An arginine on one of the target's helices is the place to begin, because side chains and backbone from several parts of our binder gather around it. The target is an orphan protein from Rheinheimera, possibly just one domain of it, and the binder is a nanobody. All the structures and binding outcomes here come from computation, and none has been measured.

Here is the target: MTATTAILEVIYRVEPGCLGPQGADYIEDFCKFSQPLVTSHTAGFMRWILVPRFDKSLPEMQCTLAGRSLNPAQAARYFALYQANADDLEAELNEQLTLLIDQYFGRW

And here is the starting nanobody: QLQLVESGGGLVQPGGSLRLSCEASGFTLIGLWVYWYRQAPGKQRELVAFITSDGTPAYADSVKGRFTISRDNAKNTVYLQMNSLRPEDTAIYYCAKEKSPDDPDTLYWGKGTPVTVSS

Predicted starting complex, target first:
Amino acid sequence: MTATTAILEVIYRVEPGCLGPQGADYIEDFCKFSQPLVTSHTAGFMRWILVPRFDKSLPEMQCTLAGRSLNPAQAARYFALYQANADDLEAELNEQLTLLIDQYFGRW
Amino acid sequence: QLQLVESGGGLVQPGGSLRLSCEASGFTLIGLWVYWYRQAPGKQRELVAFITSDGTPAYADSVKGRFTISRDNAKNTVYLQMNSLRPEDTAIYYCAKEKSPDDPDTLYWGKGTPVTVSS
Repeated sequence: MTATTAILEVIYRVEPGCLGPQGADYIEDFCKFSQPLVTSHTAGFMRWILVPRFDKSLPEMQCTLAGRSLNPAQAARYFALYQANADDLEAELNEQLTLLIDQYFGRW
Repeated sequence: QLQLVESGGGLVQPGGSLRLSCEASGFTLIGLWVYWYRQAPGKQRELVAFITSDGTPAYADSVKGRFTISRDNAKNTVYLQMNSLRPEDTAIYYCAKEKSPDDPDTLYWGKGTPVTVSS
């Protein structure tokens, strides 16, 4: 009835430029391709949501919990519960995305 | 005077239970996130659990399933029910709240309540 535990949803907006000069043509399909393939040792407390970063005024990372956007201090405290931080999580994701870009274009 | 006062700590045997309370006076906890931290001797203060303004709890892995955080806005109080206590839970437990919705980086701290788990 009461003790509902929500999982953190982290929207990560992927820059089209990471796919090259024509990246805007591929970025939507790349995000859909990558979404089921992204892995994280942190899956028990968060999930990534990959979307294109078409609007550069929006941040690359946006954290939500139970439908509410977290400010940076709140997000940092959530990550600290799991001995994690946003910079390390982003670095891990970017390593995965680098490999997924090669896979998407068949560059093994 | 503005205060966060923790209570309910004490000496308990392994496997026992304690219920900590964090009562605010002089201001409301409504709209604020409230956190429980603990600090064991010789260690850094660590976040144990928190509860959001709308009642969503979160827990450190070390306490998940044993500790339950809850809030009672009518009593301006947040609780931490601690079950199946272990010697490694020995610490001073601190309640903290966001200073304001406009200043979430700064936490306002209670004075702490000691908990000792020992046979």

We number each chain sequentially, without an antibody numbering scheme. That makes our arginine Arg77, and the binder meets it with Tyr35, Leu47, Leu107 and the backbone of CDR3. Nearby, the target's Leu65, Tyr78 and Leu81 offer a hydrophobic surface to CDR2. Each candidate is made from the best design so far, the working design, and compared with it. Edits are always to the binder.

The first candidate changes threonine 52 to tyrosine and aspartate 54 to tryptophan. These CDR2 residues only graze the target's Leu65 and Arg68, respectively. The pair is predicted to weaken binding. The nanobody cannot be placed reliably, so we have no new contacts to interpret, though two large rings may be hard to accommodate.

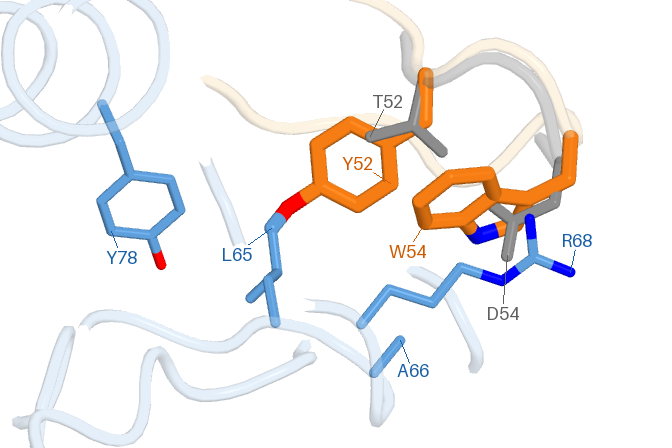
Threonine 52 to tyrosine and aspartate 54 to tryptophan, with old side chains gray, new ones orange, and target Leu65, Ala66, Arg68 and Tyr78 blue. In every panel, a dashed line is a polar contact in that particular model; the text counts only contacts that most of the models share.

Next we take threonine 52 to tryptophan and, in CDR3, threonine 106 to aspartate. One threonine brushes target Leu65, the other Arg77. This is expected to hurt. Trp52 lies against target Arg68, but binder Thr56 loses its contact with Leu65, and Asp106 hardly engages Arg77. The bulky ring may disturb its own loop, although we cannot separate the edits.

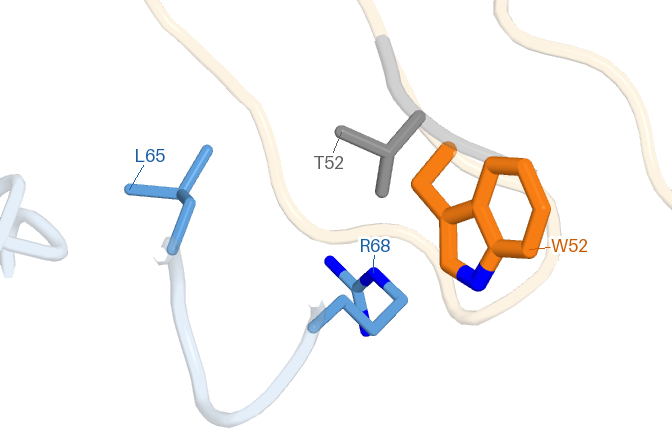
Threonine 52 to tryptophan, beside target Leu65 and Arg68.

Now consider serine 53 to asparagine in CDR2, with glutamate 98 to alanine in CDR3. The serine just reaches target Arg68, while the glutamate hydrogen-bonds to Gln74. Predicted binding is about the same, and we stay with the starting design. Neither new residue holds a consistent contact, which suggests that the hydrogen bond is worth little in this setting.

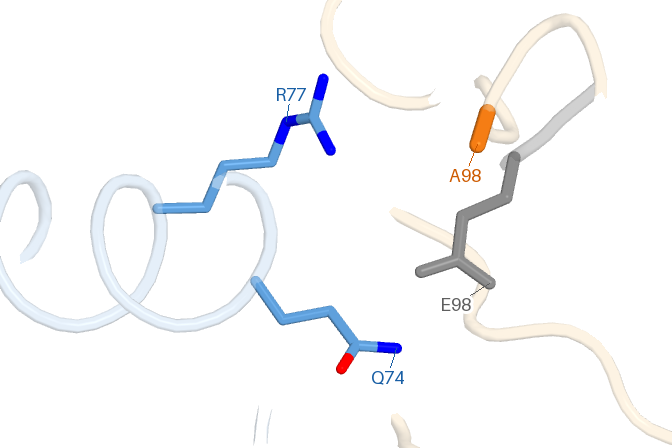
Glutamate 98 to alanine, with target Gln74 and Arg77.

Another candidate changes proline 57 to glycine, in CDR2, where the proline makes faint contact with target Thr5. The edit is predicted to strengthen binding, and this becomes the working design. Gly57 and binder Gly55 both form backbone hydrogen bonds with the backbone of target Thr4, while binder Ile51 and Tyr59 settle against Ala3 and Thr5. Proline has no amide hydrogen to donate and restricts the chain. Glycine supplies that hydrogen and bends freely, which probably lets this stretch pair with the target's N-terminal segment.

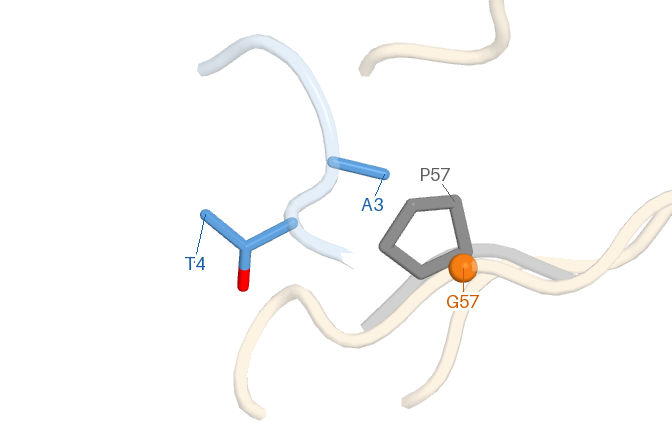
Proline 57 to glycine, alongside target Ala3 and Thr4.

With Gly57 in place, we change proline 104 to serine. This CDR3 proline rests against target Asn71 and Ala73, and its backbone hydrogen-bonds to Arg77. The edit is expected to make little difference and is left behind. Serine keeps the backbone bond and adds hydrogen bonds to Asn71 and Gln74, but a salt bridge that the working design makes between binder Glu98 and Arg77 disappears. The gains and losses may cancel.

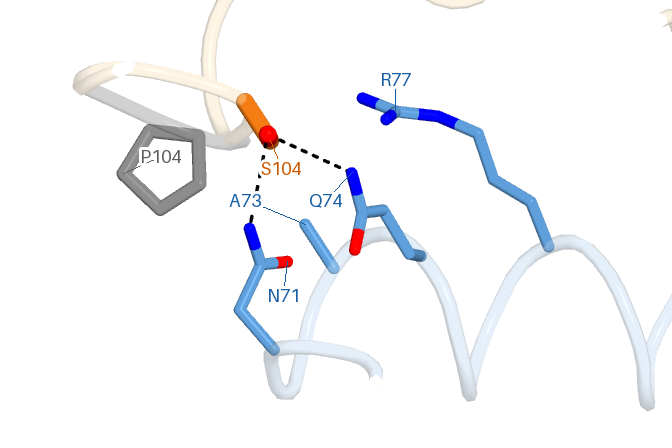
Proline 104 to serine, among target Asn71, Ala73, Gln74 and Arg77.

What about proline 104 to threonine, with aspartate 105 to glutamate? Both original residues hold target Arg77 through their backbones. We get a comparable predicted binder, so the working design stands. Thr104 hydrogen-bonds to target Asn71 and touches Gln74, Glu105 meets Ala73, and the Glu98 salt bridge is again lost. Both backbone bonds survive, which may be why the side chains can vary.

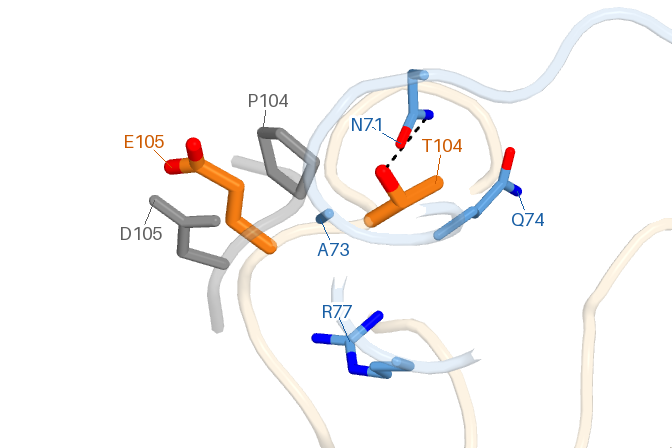
Proline 104 to threonine and aspartate 105 to glutamate, with target Asn71, Ala73, Gln74 and Arg77.

The next candidate combines tryptophan 33 to phenylalanine with aspartate 54 to glutamate. The tryptophan, in CDR1, sits against target Leu70 and Gln74, and the aspartate skims Ala66. Together the edits are predicted to stabilize the complex, and both join the working design. Phe33 keeps the old ring's partners and adds target Arg68, while Glu54 lies along that arginine and forms a salt bridge with it. Some contacts with target Thr2, Ala3 and Thr5 drop away. Glutamate's extra methylene plausibly supplies the reach, and the smaller ring may leave room for the arginine, but this comparison credits only the pair.

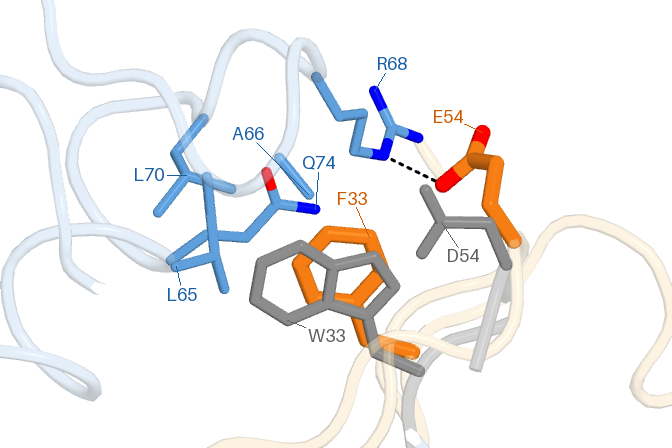
Tryptophan 33 to phenylalanine and aspartate 54 to glutamate, near target Ala66, Arg68, Leu70 and Gln74.

From there we change aspartate 103 to asparagine, at a CDR3 position with no lasting target contact. This is expected neither to help nor to hurt, and we keep the aspartate. Asparagine finds no partner either, so the charge here seems unimportant. Elsewhere, binder Ile69 regains a backbone hydrogen bond with target Ala3, without evident benefit.

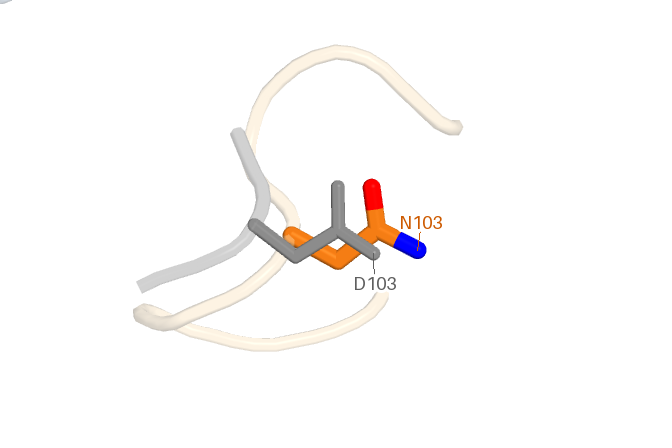
Aspartate 103 to asparagine, with no target residue near enough to show.

Two positions along, we take aspartate 105 to methionine. The aspartate's contact is its backbone hydrogen bond to target Arg77. The predicted stability of the complex hardly moves, and the edit is not kept. Methionine preserves that bond and touches target Ala73, much as glutamate does. The backbone appears to be what matters here.

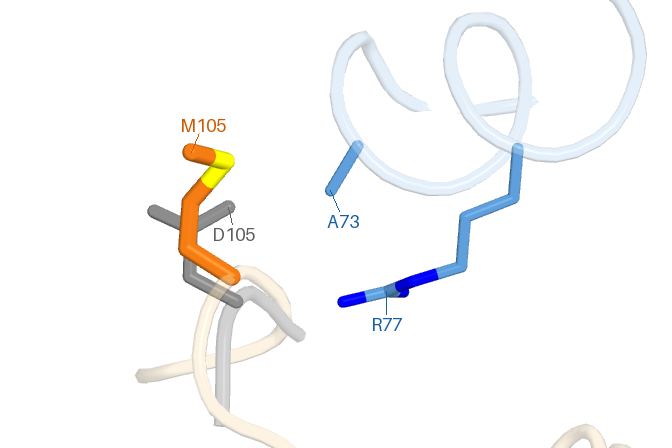
Aspartate 105 to methionine, beside target Ala73 and Arg77.

Proline 104 to serine comes up again, now in the presence of Phe33 and Glu54. The proline still contacts target Asn71, Ala73 and Arg77. Predicted binding stays level, and proline remains. Serine again hydrogen-bonds to Asn71 and Gln74 and keeps the backbone bond, this time with nothing lost elsewhere. Perhaps the new bonds merely replace ones those groups would make with water.

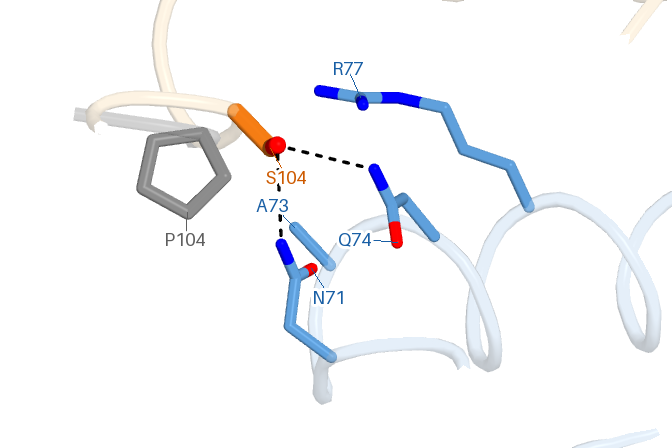
Proline 104 to serine, facing target Asn71, Ala73, Gln74 and Arg77.

Now take tyrosine 35 to aspartate, with glycine 57 to alanine. The CDR1 tyrosine lies against target Arg77 and hydrogen-bonds to it, and the glycine pairs with the backbone of Thr4. This candidate is a poorer predicted binder. Asp35 makes a salt bridge with Arg77, but binder Pro104 loses its backbone bond to that arginine, and Ala57 only grazes Ala3 and Thr4. Either edit could be responsible. Notice that alanine has an amide hydrogen too, so the pairing with Thr4 probably also needs glycine's small size or flexibility.

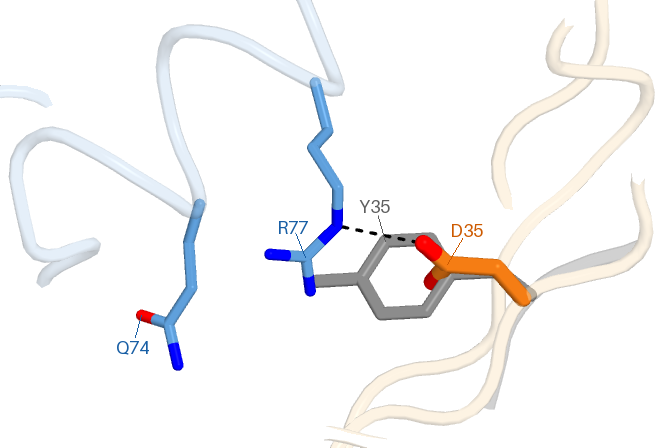
Tyrosine 35 to aspartate, with target Gln74 and Arg77.

In CDR2, we change phenylalanine 50 to methionine. The ring nestles among target Leu65, Tyr78 and Leu81. The edit is expected to be roughly neutral, so phenylalanine stays. Methionine gives up Leu65 but holds the other two, suggesting that a flexible hydrophobic chain can cover this patch about as well as a ring.

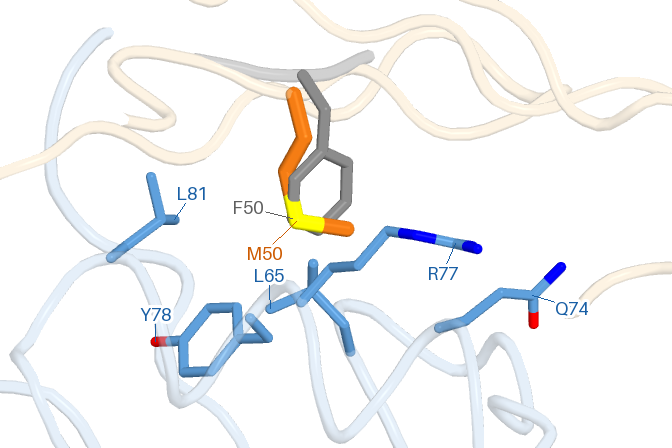
Phenylalanine 50 to methionine, near target Leu65, Tyr78 and Leu81.

Then come serine 53 to proline and proline 104 to aspartate. The serine is at the fringe of target Arg68, and the proline meets Asn71, Ala73 and Arg77. Binding is predicted to be much as before, and neither edit goes forward. Pro53 leans on Arg68, while Asp104 keeps all the old proline's contacts. As with serine and threonine at 104, the surviving backbone bond may explain the tolerance.

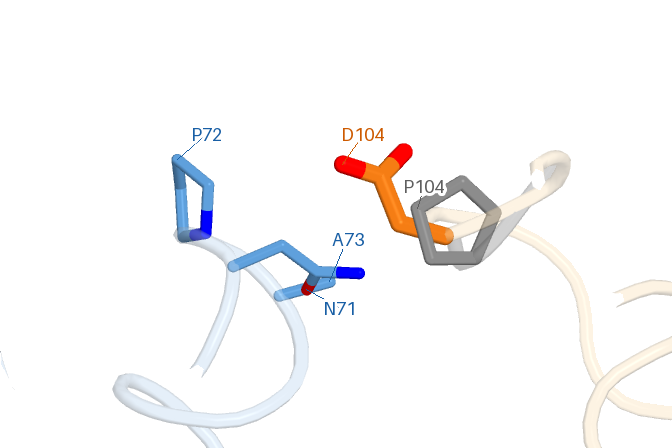
Proline 104 to aspartate, beside target Asn71, Pro72 and Ala73.

Our next candidate takes phenylalanine 33 to tryptophan and alanine 58 to valine. The phenylalanine contacts target Arg68, Leu70 and Gln74, and the CDR2 alanine touches Tyr78. These edits are predicted to destabilize the complex. Trp33 lacks the Arg68 contact. Val58 and binder Ala60 pick up target Leu81, but binder Thr56 leaves Leu65 and Ala66, and binder Lys64 loses a hydrogen bond to Tyr82. The added bulk may shift how the nanobody sits, though we cannot say which edit does it.

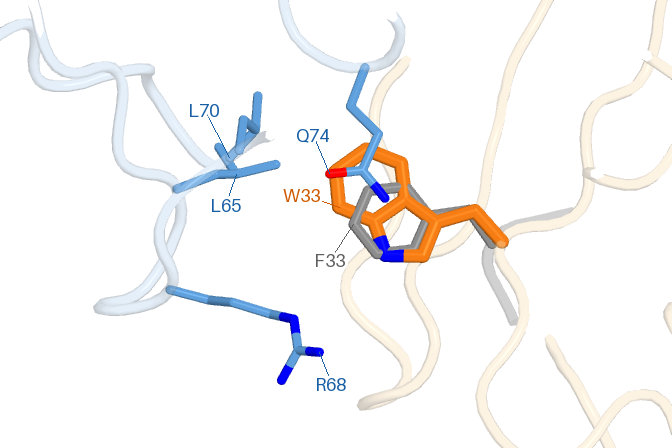
Phenylalanine 33 to tryptophan, with target Leu65, Arg68, Leu70 and Gln74.

Back in CDR3, we change threonine 106 to asparagine, where the threonine has only glancing contact with target Arg77. Predicted binding is essentially unchanged, and we retain threonine. Asparagine is just as marginal to Arg77, so this position probably contributes little directly.

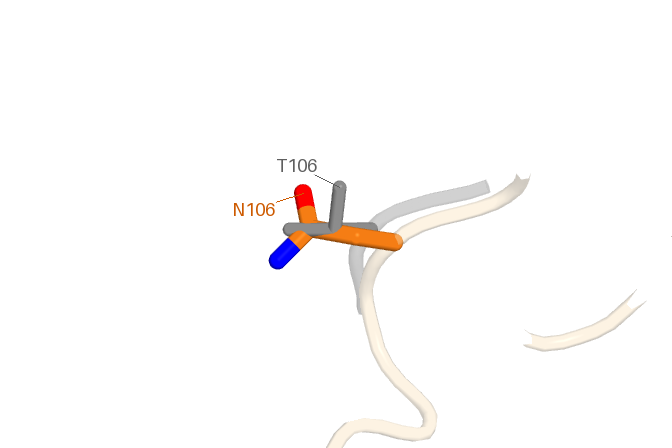
Threonine 106 to asparagine, with no target residue close enough to appear.

Consider phenylalanine 33 to glutamate, with tyrosine 59 to asparagine. The phenylalanine rests against target Arg68, Leu70 and Gln74, and the CDR2 tyrosine hydrogen-bonds through its backbone to Tyr82. This combination is expected to hurt badly. No dependable arrangement of the complex emerges, so any explanation is tentative. A carboxylate would be a poor substitute for a ring beside Leu70, but losing the tyrosine could matter as well.

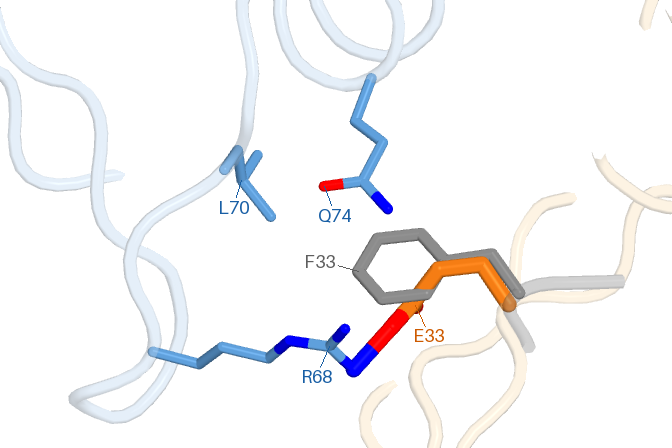
Phenylalanine 33 to glutamate, shown with target Arg68, Leu70 and Gln74.

Now we pair phenylalanine 50 to tyrosine with glutamate 54 to histidine. The phenylalanine covers target Leu65, Tyr78 and Leu81, and the glutamate makes the salt bridge to Arg68. The result is a poorer predicted binder. Tyr50 trades Leu65 for Arg77. His54 still touches Arg68, but with a hydrogen bond in place of the salt bridge, and binder Phe33 loses that arginine. The cost may come from the looser hold on Arg68, from a hydroxyl in a hydrophobic patch, or from both.

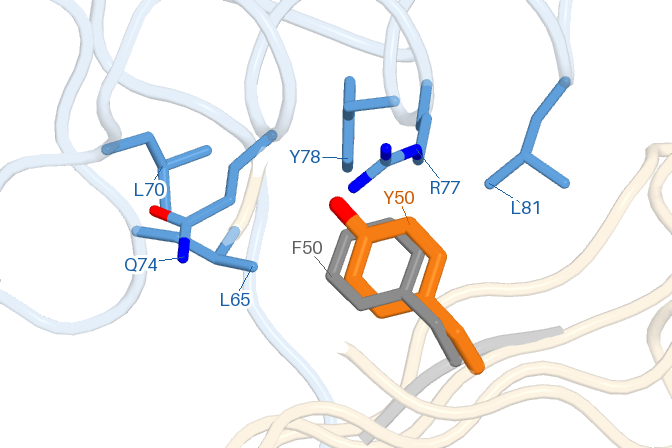
Phenylalanine 50 to tyrosine, among target Leu65, Arg77, Tyr78 and Leu81.

A related candidate pairs phenylalanine 50 to tyrosine with glutamate 54 to threonine, starting from those same hydrophobic contacts and that same salt bridge. It is predicted to weaken binding greatly. Tyr50 behaves as before, but Thr54 has no sustained contact with the target. Because these two candidates differ only at 54, the extra loss points to that position, probably because threonine is too short to reach Arg68.

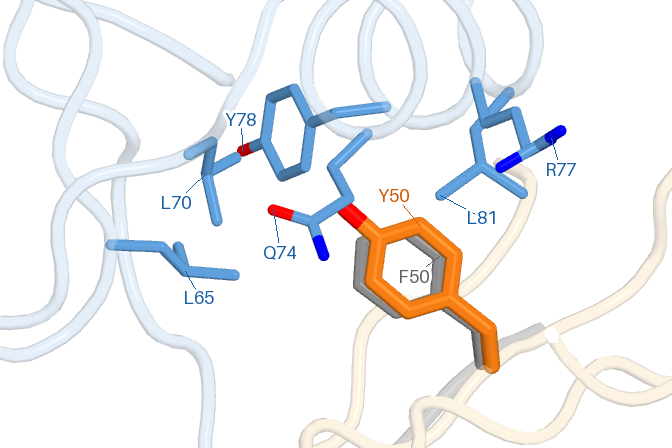
Phenylalanine 50 to tyrosine, with target Leu65, Leu70, Gln74, Arg77, Tyr78 and Leu81.

The best design overall therefore carries proline 57 to glycine, tryptophan 33 to phenylalanine and aspartate 54 to glutamate. It is a far better predicted binder than the start, although confidence in its modelled interface is only moderate.

Here is its sequence: QLQLVESGGGLVQPGGSLRLSCEASGFTLIGLFVYWYRQAPGKQRELVAFITSEGTGAYADSVKGRFTISRDNAKNTVYLQMNSLRPEDTAIYYCAKEKSPDDPDTLYWGKGTPVTVSS

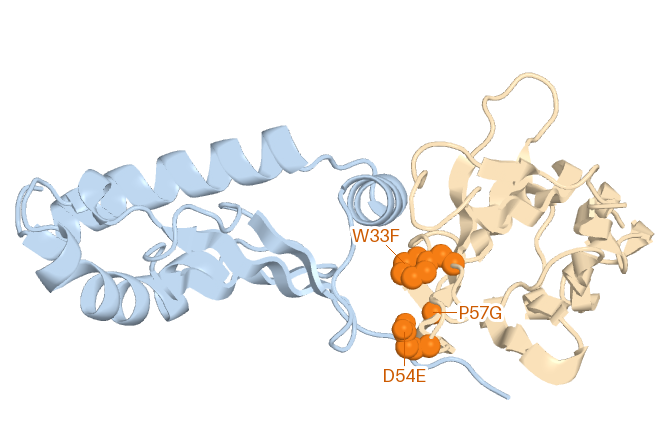
The whole complex, with the target pale blue, the binder pale orange, and the edited positions Phe33, Glu54 and Gly57 as orange spheres.

So what does this target want from a binder? The predictions favor glycine at binder position 57, where the backbone can pair with target Thr4. Around target Arg68 and Leu70, they favor a compact aromatic ring at 33 together with a long acidic side chain at 54. Position 50 suits a hydrophobic residue, phenylalanine or methionine, against Tyr78 and Leu81. Arg77 stays surrounded by binder Tyr35, Leu47, Glu98, Leu107 and the backbones of 104 and 105, whose side chains can vary with little predicted effect.

The cautions all come from paired edits, so they are less certain. The predictions lean against large rings at 52, acidic residues at 33 or 35, extra bulk at 57 or 58, asparagine at 59, tyrosine at 50, and especially a side chain at 54 that cannot reach Arg68.